The target is L-2-amino-thiazoline-4-carboxylic acid hydrolase from a Candidatus Jordarchaeia archaeon, possibly a single domain of the enzyme. Its site is an almost entirely helical surface that mixes hydrophobic and polar side chains, and the binder is a helical miniprotein of 83 residues. All structures and binding outcomes described here are computed, not measured.

Target sequence: MSIGKIFALWNLVPGGMRANLVQESLMDTVAALSAAIIKAYKKEGEKLIADVFREQGQNQGNLLKERLGLGSTLKDAVDAWKIASNLTKLKAKFEKTGENSYDAYHLNCPMHEAFKKYKILCDIACFPMVEAMAKTVCPQAKMSVVRKPTLEETCIKRLTL

Starting binder: KKSKGSDEDYREIKEELRVLRALAKPDPKFDDEFFKALDKAAEALEKAAKTKDIKALRAALRFLYELAQALLAFENKDDDFFN

A model of the two together, with the target as the first chain:
């Protein structure tokens, strides 16, 4: 308690630790608001969440193409996912599973951790977002779900042509 | 009566943003644009609580997630990614 209270005074929180706490708190706030929206609006709330995150995925896909010069191949869409994962400190593993097929595994996932605190599944936000990102980079890309997330396990997603 | 519980939820989230603002303030990585966007999210939450307008909820959620993504730009020393 006393050491935690000292850190709560903020002047003793290391700078890198402070930024991480802010980022985690923002993701937690996204999850809390998502849960409140579902509580109030049920299926309409889930659709609102999906629409917001789909738009964000489109925006991020466009940004990555414009600023990083990504092409329009399936590999470019996978690279967009890799870059987004690195930027959000999501530890993901990407395995080529065929000529035109890649699987994404999530060794940790900040969105999953935050959403499970509120007993909601992250796929309502994550899947529309990452599918839209991939399709914005590679319009012919198709996303499928190898494993849906549970409160215990992260998802496995597949991108194909 | 369910909507009144939802209004309380939005205001509780708004209060969390106030605490988060105080946490971020001493760190120069968080610039004026970060705080302006955070304030926009808080305003949208208050509007949602007062008017029960689902459009305010959409705006709040969008601002919050954009901030969560933009934190990486605040931590990156290579501004070329976002320039």
């Amino acid at each position: 308690m006393s050491i935690g209270k000292i850190f709560a005074l903020w002047n003793l929180v290391p700078g890198g630790m402070r930024a991480n706490l802010v980022q985690e708190s923002l993701m937690d706030t996204v999850a809390a608001l998502s849960a409140a929206i579902i509580k109030a609006y049920k299926k309409e709330g889930e659709k609102l969440i999906a629409d917001v995150f789909r738009e964000q995925g489109q925006n991020q896909g466009n940004l990555l193409k414009e600023r990083l010069g990504l092409g329009s191949t399936l590999k470019d869409a996978v690279d967009a996912w890799k870059i987004a994962s690195n930027l959000t400190k999501l530890k993901a593993k990407f395995e080529k599973t065929g000529e035109n097929s890649y699987d994404a595994y999530h060794l940790n996932c900040p969105m999953h951790e935050a959403f499970k605190k509120y007993k909601i599944l992250c796929d309502i936000a994550c899947f529309p977002m990452v599918e839209a990102m991939a399709k914005t980079v590679c319009p012919q890309a198709k996303m499928s779900v190898v494993r849906k997330p549970t409160l215990e396990e992260t998802c496995i997603k597949r991108l194909t042509l | 009566k369910k909507s009144k519980g939802s209004d309380e939820d939005y205001r509780e989230i708004k209060e969390e943003l106030r605490v988060l603002r105080a946490l971020a303030k001493p760190d120069p990585k968080f610039d004026d644009e970060f705080f302006k966007a955070l304030d926009k999210a808080a305003e949208a939450l208050e509007k949602a609580a007062k008017t029960k307008d689902i459009k305010a909820l959409r705006a709040a959620l969008r601002f919050l997630y954009e901030l969560a993504q933009a934190l990486l730009a605040f931590e990156n020393k290579d501004d070329d990614f976002f320039n």

Each variant is made from, and compared with, the best design so far, called the template. Mutated positions belong to the binder, and the residues they contact belong to the target.

The first variant, p.Glu66Asn, alters a helix 3 residue that packs against and hydrogen-bonds to target Gln56. Predicted binding goes up, and this variant becomes the template. Asparagine keeps the hydrogen bond while giving up the packing, which suggests that a short, neutral partner suits Gln56 and that the negative charge is unnecessary.

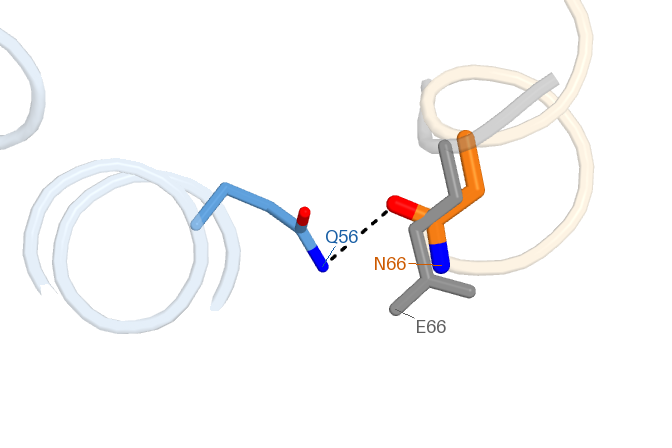
The p.Glu66Asn mutation beside target Gln56, with the old side chain in gray, the new one in orange and target residues in blue. Throughout, dashed lines are the polar contacts of just the one model drawn; the text goes by what most predictions agree on, which may be fewer bonds.

In helix 1, p.Tyr10Trp+p.Leu20Tyr+p.Leu23Phe replaces a tyrosine lying on target Leu33 and Ala36, a leucine on Ile3, Val22 and Leu26, and another on Phe7 and Trp10. In this model, the binder appears far worse at binding. The tryptophan adds Ile37, but Tyr20 retains only Leu26 and Phe23 merely grazes Arg18. The rings may fit poorly where the leucines sat, although no single mutation can be blamed.

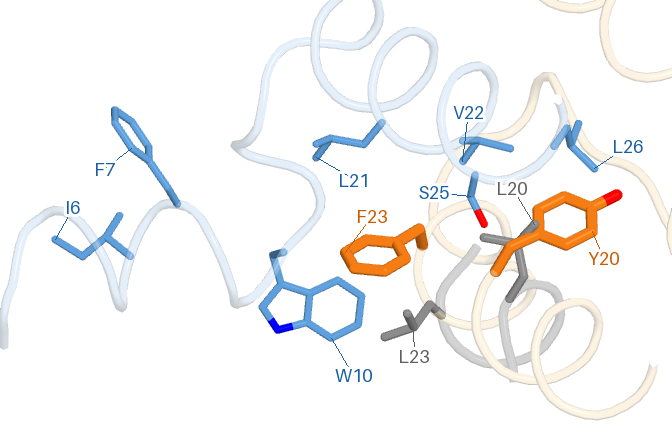
The p.Leu20Tyr and p.Leu23Phe mutations among target Ile6, Phe7, Trp10, Val22 and Leu26.

The variant p.Ala68Tyr enlarges a helix 3 residue resting on target Leu26. Against the template, it likely loses on binding. The tyrosine adds Gln23 and Met27, yet binder Tyr10, Leu23 and Phe30 each lose a hydrophobic partner. Its bulk may shift the binder at the expense of packing elsewhere.

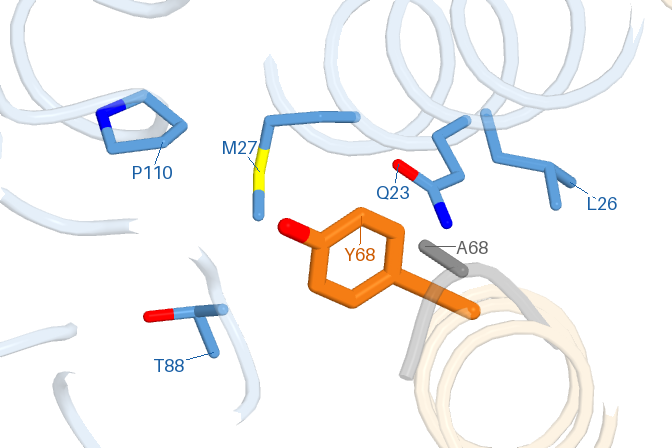
The p.Ala68Tyr mutation with target Gln23, Leu26 and Met27.

With p.Tyr10Asn+p.Tyr65Val+p.Asn66Leu, the changes fall on Tyr10, which covers target Leu33 and Ala36; Tyr65, which meets Met27, Val30, Phe53, Gln56, Met111 and Met129; and Asn66, bonded to Gln56. All told, the variant is predicted to bind much more weakly. Asn10 makes no stable contact, Val65 keeps only Phe53 and Gln56, and Leu66 cannot form the hydrogen bond. Lost aromatic packing is a plausible cause, though the three effects cannot be separated.

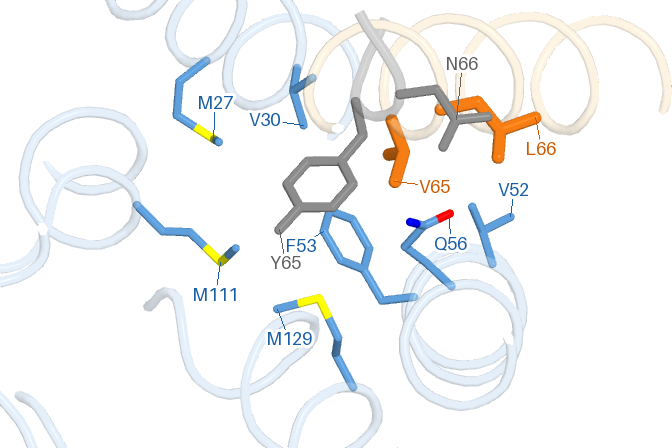
The p.Tyr65Val and p.Asn66Leu mutations with target Met27, Phe53, Gln56, Met111 and Met129.

Near the start of helix 1, p.Ser6Leu replaces a serine that just brushes target Ala40. For this binder, the mutation greatly hinders modelled binding. Leucine packs against Ala36, Ala40 and Tyr41, but binder Tyr10 loses Leu33, Val19 loses Ile3, and the backbone of Lys52 loses its hydrogen bond to Tyr41. The larger side chain may wedge this end of the interface apart.

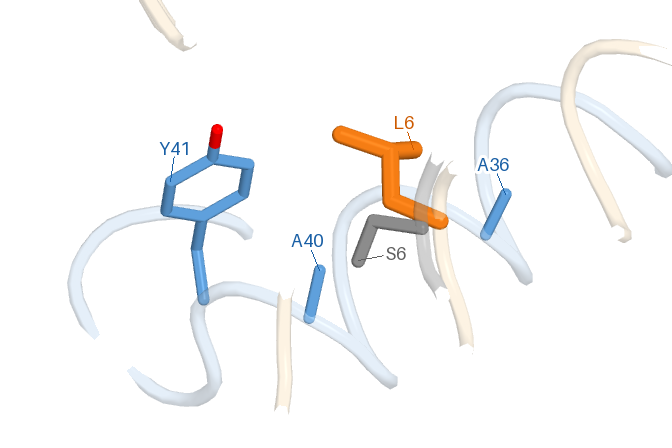
The p.Ser6Leu mutation facing target Ala36, Ala40 and Tyr41.

Along helix 3, p.Leu57Gly+p.Arg58Lys+p.Leu72Val changes residues that lie, respectively, on target Ile37 and Tyr41, on Leu48 and Val52, and on Gln23, Thr88 and Lys89. Predicted affinity is far lower than the template's. Lys58 keeps both partners and Val72 trades Lys89 for Leu87, whereas Gly57 is left with only faint contacts. Glycine is the likeliest culprit, since it removes a hydrophobic side chain and tends to destabilize helices.

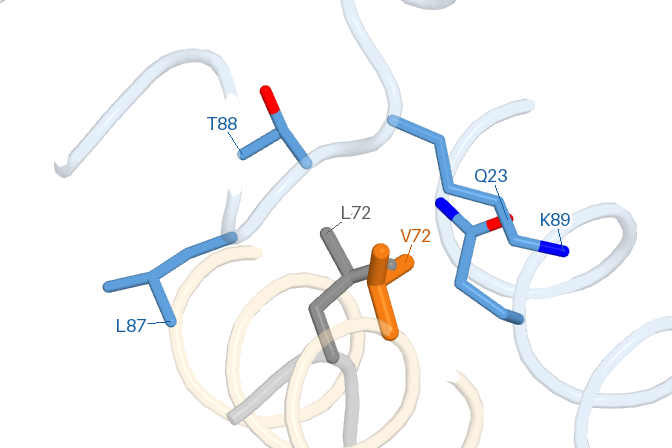
The p.Leu72Val mutation with target Gln23, Leu87, Thr88 and Lys89.

The variant p.Lys29Gln+p.Arg58Lys+p.Phe82Leu involves a loop lysine skimming target Gly15, Gly16 and Ala19, the arginine on Leu48 and Val52, and a C-terminal loop phenylalanine on Leu68. Computed binding goes up, and all three mutations pass into the template. Gln29 hydrogen-bonds to the backbone of Gly15, Lys58 preserves the arginine's packing, and Leu82 only grazes Arg67. The new bond may secure the loop, but its contribution is not isolated.

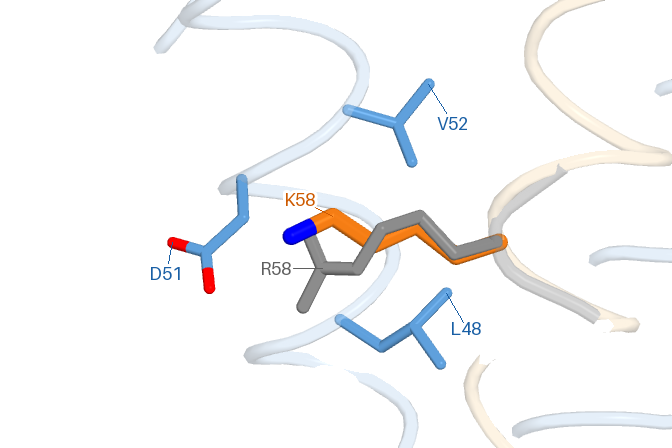
The p.Arg58Lys mutation with target Leu48, Asp51 and Val52.

In p.Phe30Ile+p.Gln69Asp+p.Phe74His, the loop residue Phe30 starts out against target Trp10, Ala19 and Val22, while in helix 3 Gln69 lightly touches Thr88 and Phe74 covers Ala19. The model leaves this variant far worse at binding. Asp69 gains hydrogen bonds to Gln56 and Gln60, but Ile30 scarcely reaches Val22 and His74 has no lasting partner. The polar gains apparently cannot replace the packing of the phenylalanines.

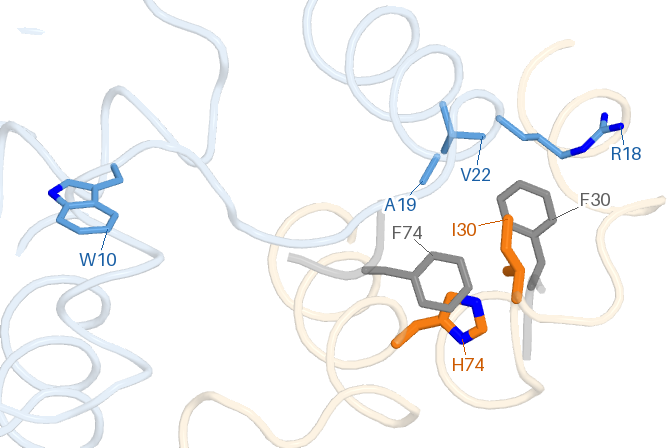
The p.Phe30Ile and p.Phe74His mutations with target Trp10, Ala19 and Val22.

The variant p.Glu16Ile+p.Asp27Asn+p.Ala60Val changes a helix 1 glutamate lying on target Ile3, a loop aspartate salt-bridged to Arg18, and a helix 3 alanine at the edge of Leu33. Against the template, it likely loses heavily on binding. Ile16 leaves Ile3, neutral Asn27 forfeits the salt bridge, and Val60 packs on Leu33 while binder Leu45 loses that contact. Both lost charges and crowding could contribute.

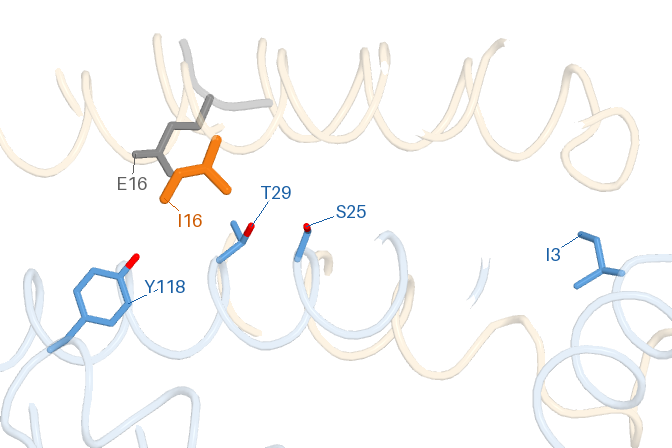
The p.Glu16Ile mutation with target Ile3, Ser25, Thr29 and Tyr118.

In helix 1, p.Ile13Val trims one carbon from a side chain packed against target Ala32 and Leu33. All told, this variant is expected to bind much more weakly. Valine keeps both partners and nothing else changes, so the contacts do not explain the result. A looser hydrophobic fit is one possibility.

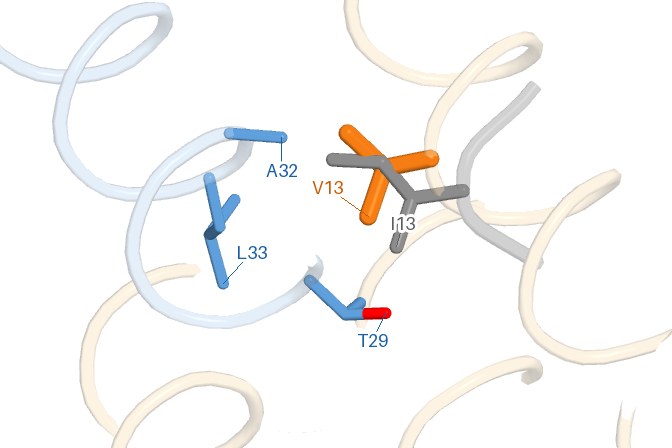
The p.Ile13Val mutation with target Thr29, Ala32 and Leu33.

The mutation p.Leu67Phe replaces a helix 3 leucine that sits on target Leu26. For this binder, it is predicted to hinder binding. The ring still meets only Leu26, and although binder Glu16 and Phe30 gain contacts, Leu45 loses Leu33. The extra volume may disturb the packing without adding a partner of its own.

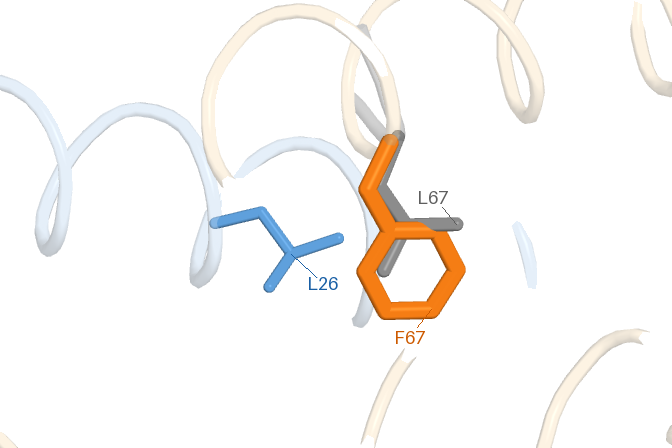
The p.Leu67Phe mutation beside target Leu26.

The variant p.Glu16Asp+p.Leu72Val+p.Glu75Pro alters Glu16 on target Ile3, Leu72 on Gln23 and Thr88, and Glu75, which hydrogen-bonds to Asn20 and forms a salt bridge with Lys89. Modelled affinity is similar to the template's, and the template is retained. Asp16 and Val72 keep their partners, while Pro75 loses both polar bonds and just brushes Ala19. Those bonds thus seem dispensable in this combination. Since p.Leu72Val is tolerated here and p.Arg58Lys was carried forward, suspicion for the earlier helix 3 loss falls further on p.Leu57Gly.

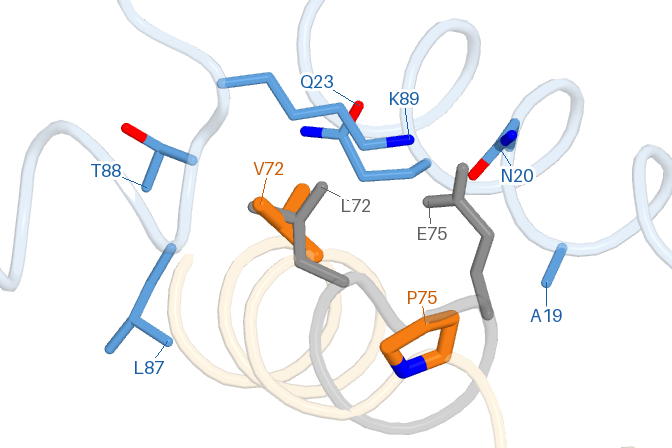
The p.Leu72Val and p.Glu75Pro mutations with target Ala19, Asn20, Gln23, Thr88 and Lys89.

With p.Lys52Gln+p.Leu57His+p.Leu71Glu, the affected residues are a loop lysine at the fringe of target Tyr41 and the helix 3 leucines on Ile37 and Tyr41 and on Val22 and Gln23. Predicted binding drops sharply. Gln52 makes a backbone hydrogen bond to Tyr41, His57 keeps both partners, and Glu71 moves onto Leu26. Burying polar or charged groups against these greasy surfaces probably costs more than the new bond returns.

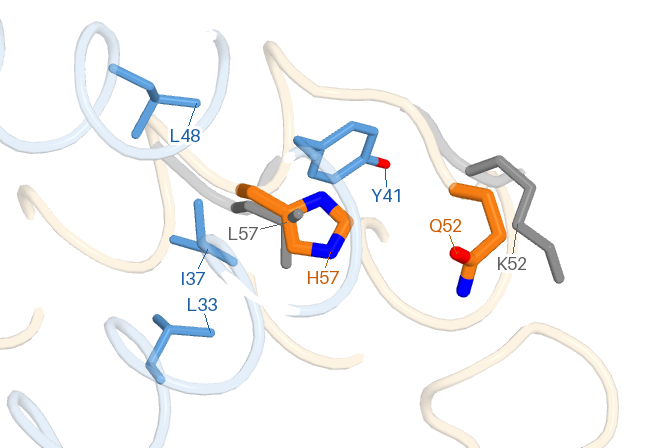
The p.Leu57His and p.Lys52Gln mutations with target Leu33, Ile37, Tyr41 and Leu48.

The mutation p.Leu23Ile changes the branching of a helix 1 residue nestled against target Ile6, Phe7 and Trp10. In this model, it appears to leave the binder worse at binding. Isoleucine retains only Phe7, binder Phe30 loses Trp10, and Glu75 loses its polar bonds. Together with the earlier phenylalanine, this suggests that the patch favors leucine's shape over hydrophobicity alone.

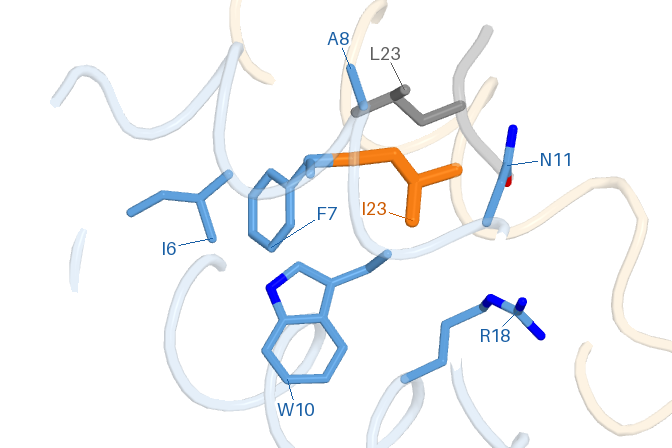
The p.Leu23Ile mutation with target Ile6, Phe7 and Trp10.

The variant p.Glu16Met removes the charge from the helix 1 residue lying on target Ile3. Against the template, it likely loses on binding. Methionine turns toward Asp28, Thr29 and Ala32, while binder Val19 loses Ile3, Tyr10 loses Leu33, and Gln29 loses its bond to Gly15. Both hydrophobic replacements at position 16 leave Ile3 whereas aspartate stays, so an acidic residue may help keep the helix in place.

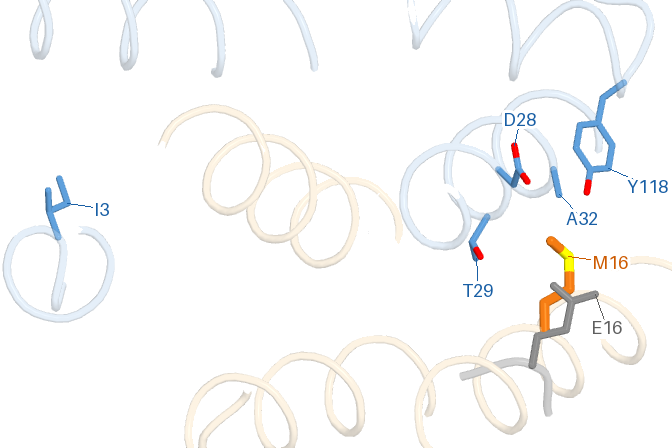
The p.Glu16Met mutation with target Ile3, Asp28, Thr29 and Ala32.

The best design overall is therefore p.Lys29Gln+p.Arg58Lys+p.Asn66's parent mutation p.Glu66Asn+p.Phe82Leu, that is, the start with positions 29, 58, 66 and 82 changed. It is predicted to bind far better than the start, and its interface is modelled with confidence.

Final binder: KKSKGSDEDYREIKEELRVLRALAKPDPQFDDEFFKALDKAAEALEKAAKTKDIKALKAALRFLYNLAQALLAFENKDDDFLN

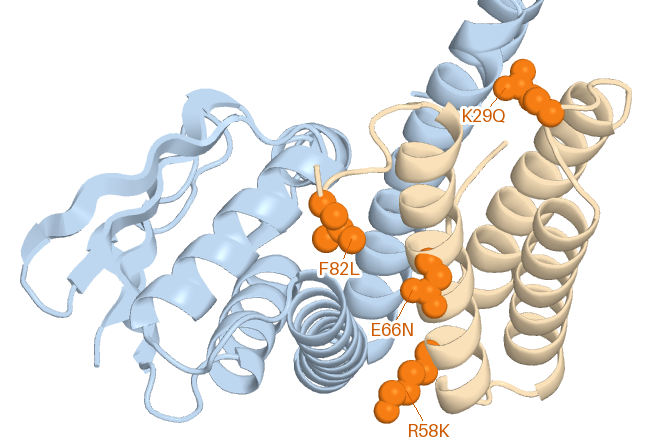
The final complex, with the target in pale blue, the binder in pale orange and the side chains that differ from the start as orange spheres.

The predictions favor a closely fitted hydrophobic interface. In the binder's helix 1, they prefer Ile13 against target Ala32 and Leu33, and Leu23 against Ile6, Phe7 and Trp10. In helix 3, they prefer Leu67 on Leu26, with a small residue at 68. Combined mutations also support, less directly, leucines at binder positions 20, 57 and 71 and aromatic rings at 10, 30, 65 and 74, with Tyr65 reaching the target's methionine-rich patch. The favored polar residues are Asn66 facing target Gln56, an acid at 16 and, more tentatively, Gln29 near Gly15 and Asp27 beside Arg18, while positions 58, 72 and 75 appear more forgiving. The changes to avoid are added bulk at 6, 67 or 68, trimming or rebranching at 13 and 23, and probably glycine or polar groups in place of the interface leucines. A side chain that gains contacts of its own is often still disfavored when packing elsewhere gives way.